Designing a minibinder against CutA

The target was the divalent-cation tolerance protein CutA from Candidatus Micrarchaeota: MIIVLTTYSNKKKAQGIAKEIIKQNLAACVNVIKIESSHYKWNGKFCETGEFLLVIKTANKNYKRLEKFIKKNHPYKMPEIIQLKVSGGFSAYLDWVDQAI

The starting design was a minibinder of 69 residues: RPNELTLAEIAAQGYRRIAEAAAAGDPEEEAEDRETLRFNMRLELLGDGEDRELTPEERELARRILREV

This is the structural model for those sequences.
Amino acid sequence: MIIVLTTYSNKKKAQGIAKEIIKQNLAACVNVIKIESSHYKWNGKFCETGEFLLVIKTANKNYKRLEKFIKKNHPYKMPEIIQLKVSGGFSAYLDWVDQAI
Amino acid sequence: RPNELTLAEIAAQGYRRIAEAAAAGDPEEEAEDRETLRFNMRLELLGDGEDRELTPEERELARRILREV
């Protein structure tokens, strides 16, 4: 399995994306987590904002479909979309994620 | 926020994708891109009033796209 991370500026939009990811069988589970503050530079200017993180648990085979969905439906000019390989875990849970989709 | 697309920019991207699929003669991709644009407009309306309010013009554009696309 893999974890995919992406962020949104709006709580309701983040929740709407999470629901649609599940509805389209792109992931077994999606968490929506409030980010208290994000700190970054954009065109040399310091930015600080609150965001919402999606933690998406899915099969490795789904990454390309999931990335395409997130890109087409993201309100950012340059969205964060990164994947993390899960090196191990409770086998029943890992199997559930890979089989649910 | 400097990384955010406006509702008008999201709509323009959606119409561009639809036009490109139609020009390529890909009716399945065209239908998918129409649904994507509708979903994007629903998402914008869903987010209205959370981090900011949409303008009346933005609300009307989103609702018009949902009717016509």

The site included a target helix carrying Lys12, Lys13, Ile17 and Glu20, another carrying Lys68, Lys72 and Asn73, loops at Ser9 to Asn10 and His74 to Met78, and strand residues such as Tyr40, Trp42 and Thr49. The binder's N-terminal loop lay along target Pro75 to Met78, while its second helix crossed the helical part of the site. All structures and binding outcomes here came from computed models of the interface, with nothing measured.

The first trial put serine in place of Thr36 in the binder's second helix, and was predicted to improve binding. Threonine had rested against target Lys72, whereas serine hydrogen bonded to Asn73. Binder Glu32 also gained a salt bridge to Lys68, and binder Asn40 met Asn73. Dropping the methyl group while keeping the hydroxyl may have let the helix settle better. This variant became the working design.

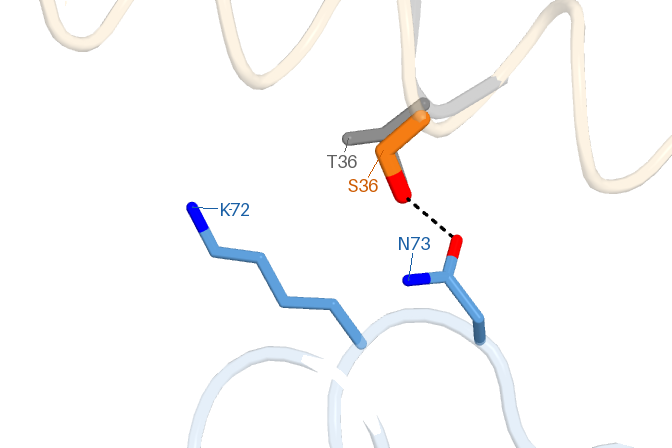
Serine in place of Thr36 near target Lys72 and Asn73, with the old side chain gray, the new one orange and target residues blue. Dashes in these pictures mark polar contacts in a single prediction; a bond that most other predictions lack is treated as absent in the text.

Leucine in place of Glu29, earlier in that helix, was disfavored by the calculation. Glutamate had formed salt bridges with target Lys68 and Lys72, but leucine only grazed Lys72. These lysines probably needed a charged partner here, and the mutation was dropped.

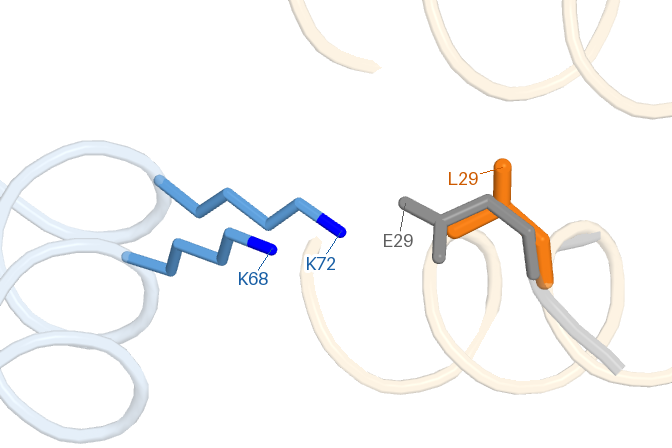
Leucine in place of Glu29, with target Lys68 and Lys72.

The next trial, isoleucine in place of Glu44 toward the helix's far end, was expected to hurt. A salt bridge to target Lys13 gave way to a glancing contact, a likely cost that small gains elsewhere did not repay. Glu44 stayed.

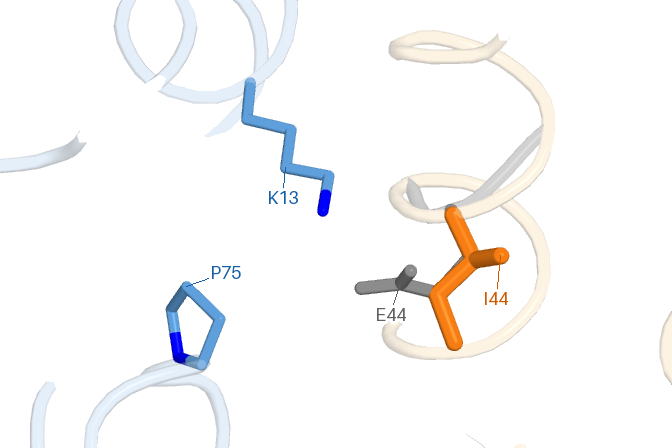
Isoleucine in place of Glu44, with target Lys13 and Pro75.

Aspartate in place of Gly47, at the end of the same helix, was predicted to impair binding severely. Glycine had hydrogen bonded to target Asn10 through its backbone. Aspartate also bonded to Asn10 and added a salt bridge to Lys13, although binder Glu50 lost touch with Asn10. The contacts did not explain so large a penalty; perhaps the position required glycine's small size or backbone freedom. Glycine was kept.

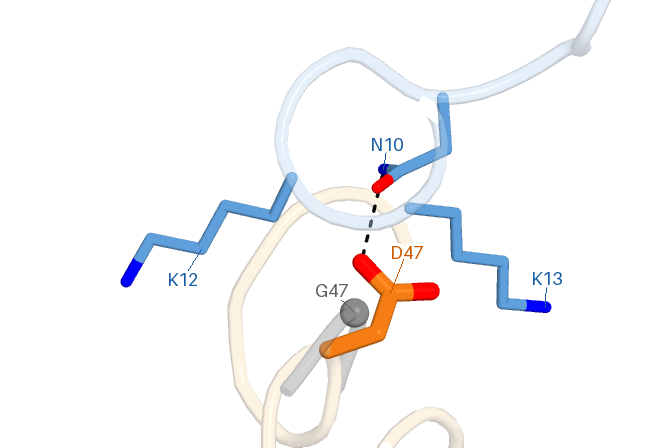
Aspartate in place of Gly47, with target Asn10, Lys12 and Lys13.

With leucine in place of Asp33, also in the second helix, the design was expected to be a weaker binder. Leucine lay against target Lys72 but could not replace aspartate's salt bridge, and Arg17 in the binder's first helix stopped packing against that lysine. Nonpolar contact seemed a poor substitute for charge pairing, and Asp33 remained.

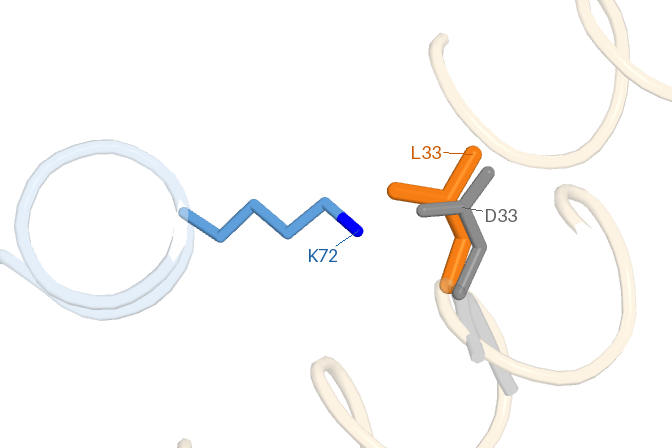
Leucine in place of Asp33, with target Lys72.

Asparagine in place of Arg1, at the binder's N-terminus, was favored by the calculation. Arginine had leaned on target Ser9, while asparagine touched Thr49 and hydrogen bonded to Tyr76. Its neighbors gained contacts too: binder Pro2 with Tyr40, Asn3 with Met78 and Glu4 with Ser9. A shorter, uncharged residue may have allowed the whole loop to sit closer. The working design now carried both Asn1 and Ser36.

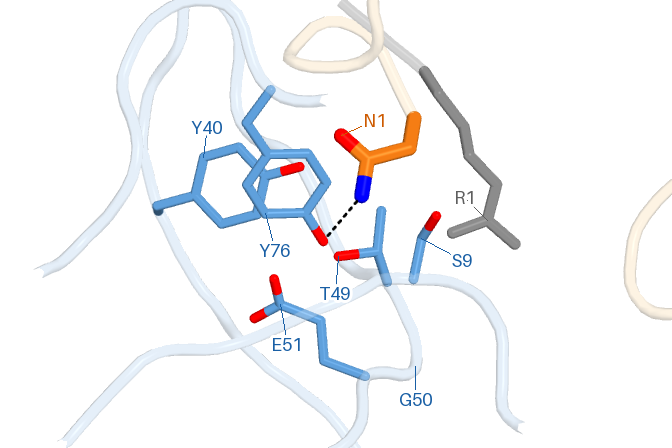
Asparagine in place of Arg1, with target Ser9, Tyr40, Thr49, Glu51 and Tyr76.

Proline in place of Glu4, in that loop, was expected to hurt badly. Proline still touched target Tyr76 but lost glutamate's contact and hydrogen bond with Ser9. Binder Asn1 also let go of Thr49 and Tyr76, and Pro2 lost its backbone hydrogen bond to Lys77. These wider losses suggested that the rigid ring had distorted the loop, and the mutation was not kept.

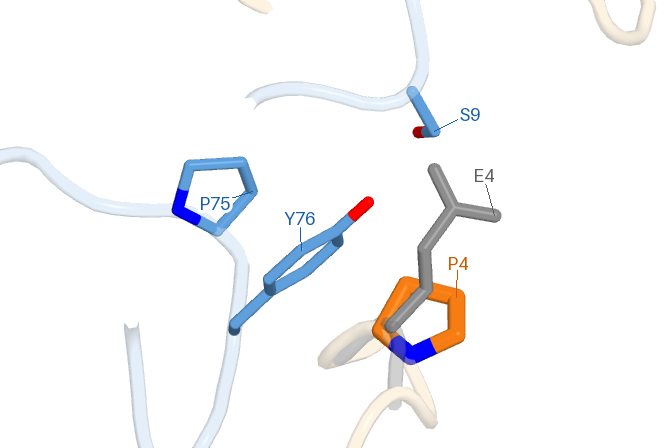
Proline in place of Glu4, with target Ser9, Pro75 and Tyr76.

A trial of phenylalanine in place of the neighboring Asn3 was predicted to impair binding. Asparagine had nestled against target Trp42, Tyr76 and Met78 while hydrogen bonding to the backbone of Lys77 and Met78. Phenylalanine preserved the packing and reached Tyr40, but of the hydrogen bonds only the main-chain pairing with Lys77 survived. Despite the aromatic surroundings, a large ring apparently could not make up for the polar amide. Asn3 stayed.

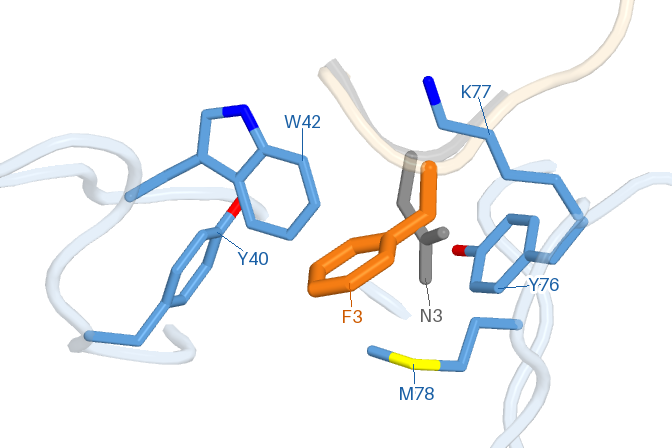
Phenylalanine in place of Asn3, with target Tyr40, Trp42, Tyr76, Lys77 and Met78.

Back in the second helix, aspartate in place of Glu32 left predicted binding about the same. The shorter acid held the salt bridge to target Lys72 but no longer reached Lys68. That link may have been dispensable because binder Glu29 also paired with Lys68. The working design kept glutamate.

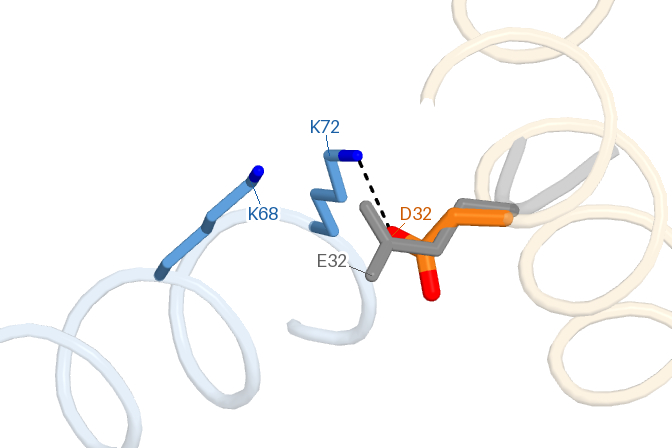
Aspartate in place of Glu32, with target Lys68 and Lys72.

Arginine in place of Ser36 was strongly disfavored by the calculation. It formed a salt bridge with target Glu20 and lay against Phe69 and Lys72, but gave up serine's hydrogen bonds to Asn73 and the Lys72 backbone. Together with the threonine result, this suggested a tight spot suited to a small polar residue, where a positive charge beside Lys72 may have added to the cost. Ser36 was retained.

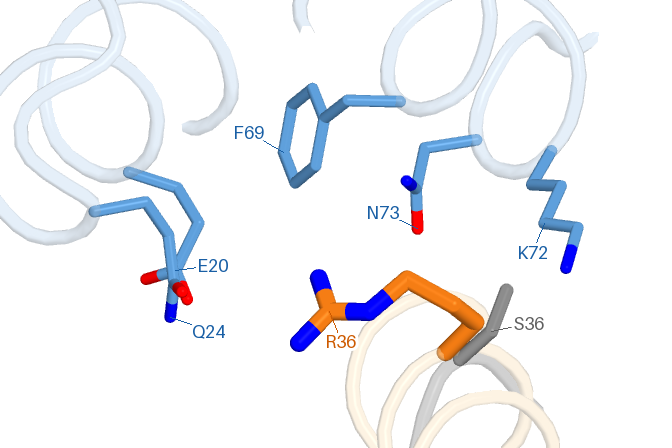
Arginine in place of Ser36, with target Glu20, Phe69, Lys72 and Asn73.

Glutamine in place of Glu4 was expected neither to help nor to hurt. The amide reproduced the hydrogen bond to target Ser9 and the packing against Ser9 and Tyr76, so the negative charge appeared unnecessary. The working design was unchanged.

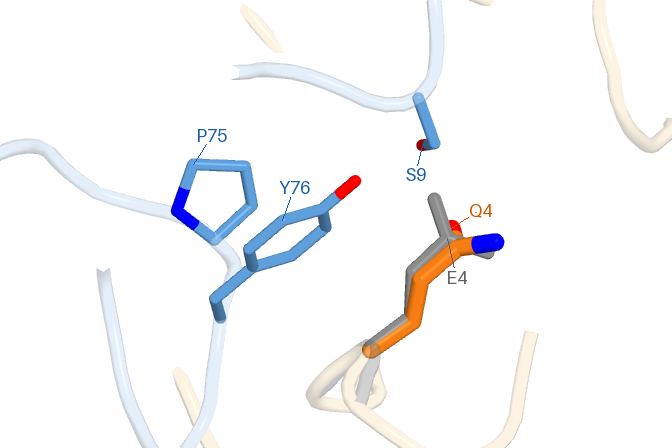
Glutamine in place of Glu4, with target Ser9, Pro75 and Tyr76.

Methionine in place of Leu5, further along the loop, made little difference to predicted binding. Both residues lay against target Pro75, Tyr76 and Lys77 and made a main-chain hydrogen bond with Pro75. Either nonpolar side chain seemed able to cover this patch, and leucine stayed.

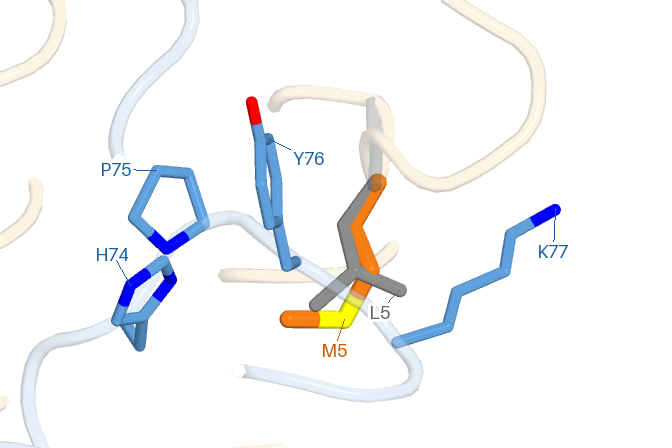
Methionine in place of Leu5, with target His74 to Lys77.

Tryptophan in place of Asn1 gave what was expected to be a weaker binder. The ring spread over target Tyr40, Thr49 and Tyr76 without asparagine's hydrogen bond. Meanwhile binder Pro2, Asn3 and Glu4 lost the very contacts they had gained when arginine was removed. Bulk at the terminus probably displaced the loop, and the mutation was set aside.

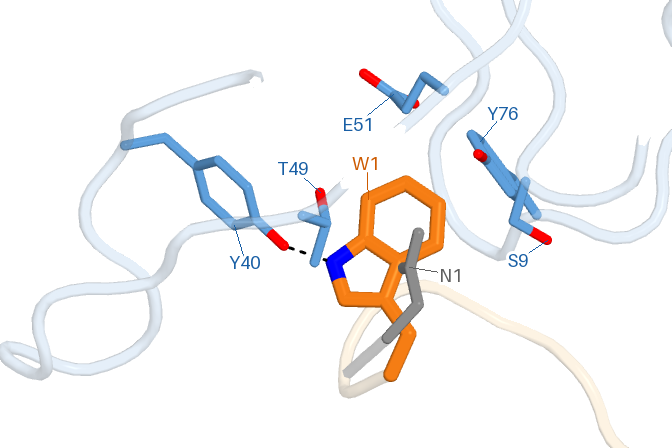
Tryptophan in place of Asn1, with target Ser9, Tyr40, Thr49, Glu51 and Tyr76.

The calculation disfavored tryptophan in place of Glu29 in the second helix. The salt bridges to target Lys68 and Lys72 vanished, and the ring found no lasting contact with the target. Binder Ser36 also lost its hydrogen bond to the Lys72 backbone. As with leucine, removing the acid was the likely cause, so Glu29 remained.

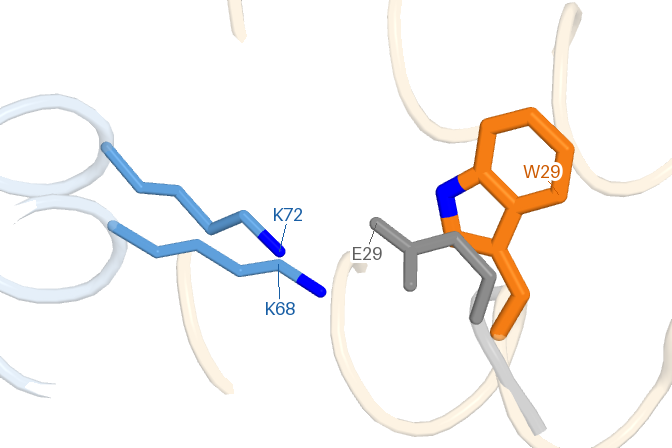
Tryptophan in place of Glu29, with target Lys68 and Lys72.

With lysine in place of Glu4, predicted binding was essentially unchanged. Lysine packed against target Ser9 and Tyr76 without hydrogen bonding to Ser9, which binder Asp51 now did. Tolerance of a reversed charge supported the idea that proline's penalty had come from backbone shape. Glu4 was left in place.

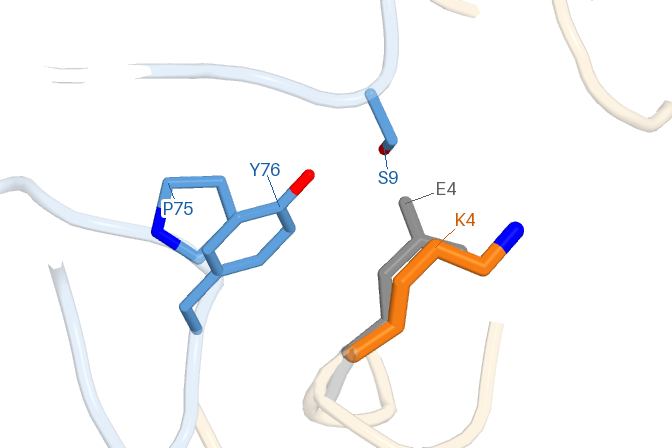
Lysine in place of Glu4, with target Ser9, Pro75 and Tyr76.

Aspartate in place of Asn3 was predicted to impair binding. It kept asparagine's packing and its hydrogen bonds to the backbone of target Lys77 and Met78, so its own contacts offered no explanation. However, binder Asn1 left Thr49, and Pro2 lost both Tyr40 and its bond to Lys77. A charge in this largely nonpolar niche may have unsettled the loop. Asparagine was kept.

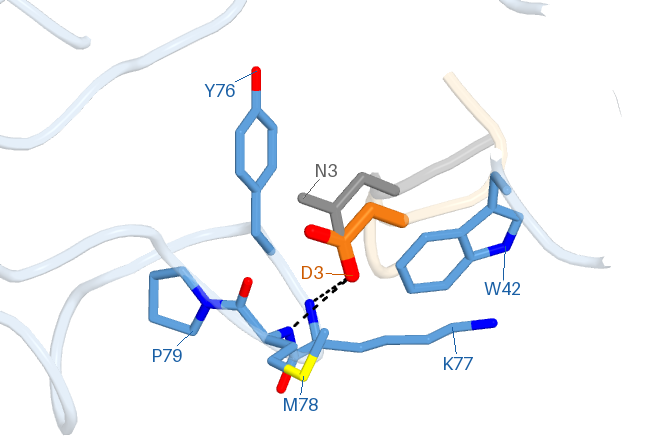
Aspartate in place of Asn3, with target Trp42 and Tyr76 to Pro79.

In the trial of serine in place of Asn1, the calculation showed no real preference. Serine only brushed target Tyr40, giving up the Thr49 contact and the Tyr76 hydrogen bond. Asparagine's predicted advantage over arginine and tryptophan therefore probably owed more to its small size than to those contacts. Asn1 stayed in the working design.

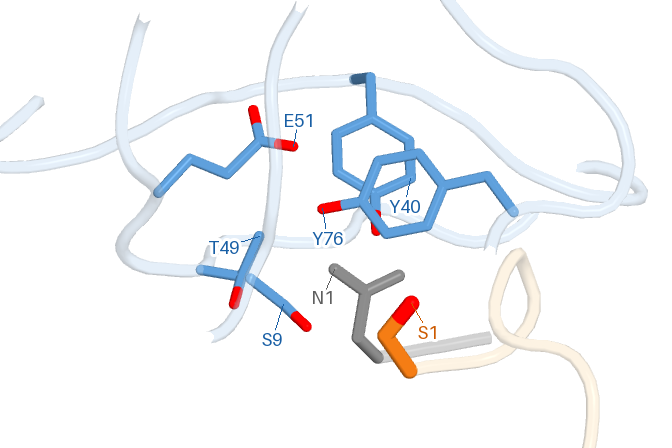
Serine in place of Asn1, with target Ser9, Tyr40, Thr49, Glu51 and Tyr76.

Proline in place of Asn3 was expected to make a much weaker binder. It retained contact with target Trp42 and the main-chain pairing with Lys77, but lost the other hydrogen bonds and the packing against Tyr76 and Met78. Binder Asn1 shifted toward Tyr40 and Glu51. Proline likely both removed the anchoring amide and bent the loop, and it was not adopted.

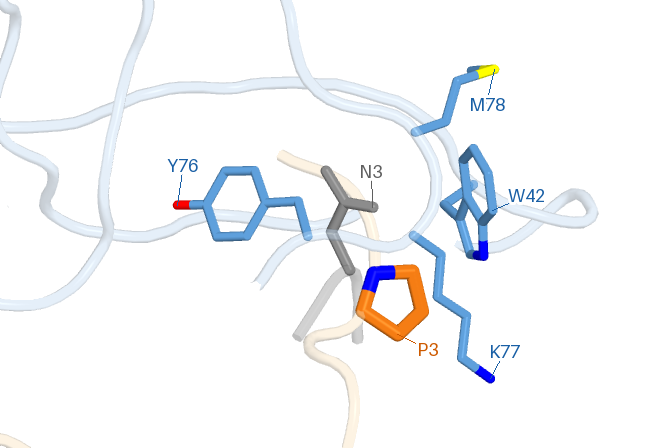
Proline in place of Asn3, with target Trp42, Tyr76, Lys77 and Met78.

The best design overall had asparagine in place of Arg1 and serine in place of Thr36. It was expected to be a stronger binder than the starting design, and its interface was modelled with confidence. Its sequence was: NPNELTLAEIAAQGYRRIAEAAAAGDPEEEAEDRESLRFNMRLELLGDGEDRELTPEERELARRILREV

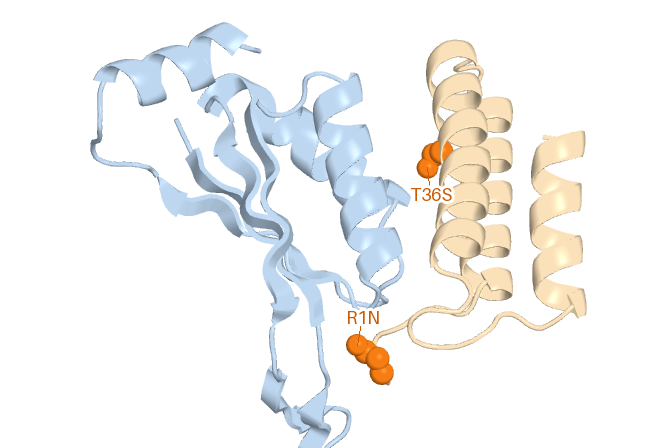
The final complex, with the target pale blue, the binder pale orange and the side chains that differ from the start as orange spheres.

Against this target, the predictions favored acidic binder residues facing the lysines: Glu29 toward Lys68 and Lys72, Asp33 toward Lys72, Glu44 toward Lys13, and either acid at position 32. Hydrophobic replacements at 29, 33 and 44 were all disfavored. The same helix did best with a small hydroxyl-bearing serine at 36 and glycine at 47, where larger charged residues were heavily penalized despite making new salt bridges. Binder Phe39 and Leu43 supplied nonpolar packing around target Ile17, though neither was varied.

In the binder's N-terminal loop, the predictions favored a small polar residue at position 1, a neutral asparagine at 3 to engage the backbone of target Lys77 and Met78, and leucine or methionine at 5 against Pro75 to Lys77. Position 4 accepted long polar side chains whatever their charge. The things to avoid there were bulk at position 1, an aromatic ring or an acid at 3, and above all proline at 3 or 4.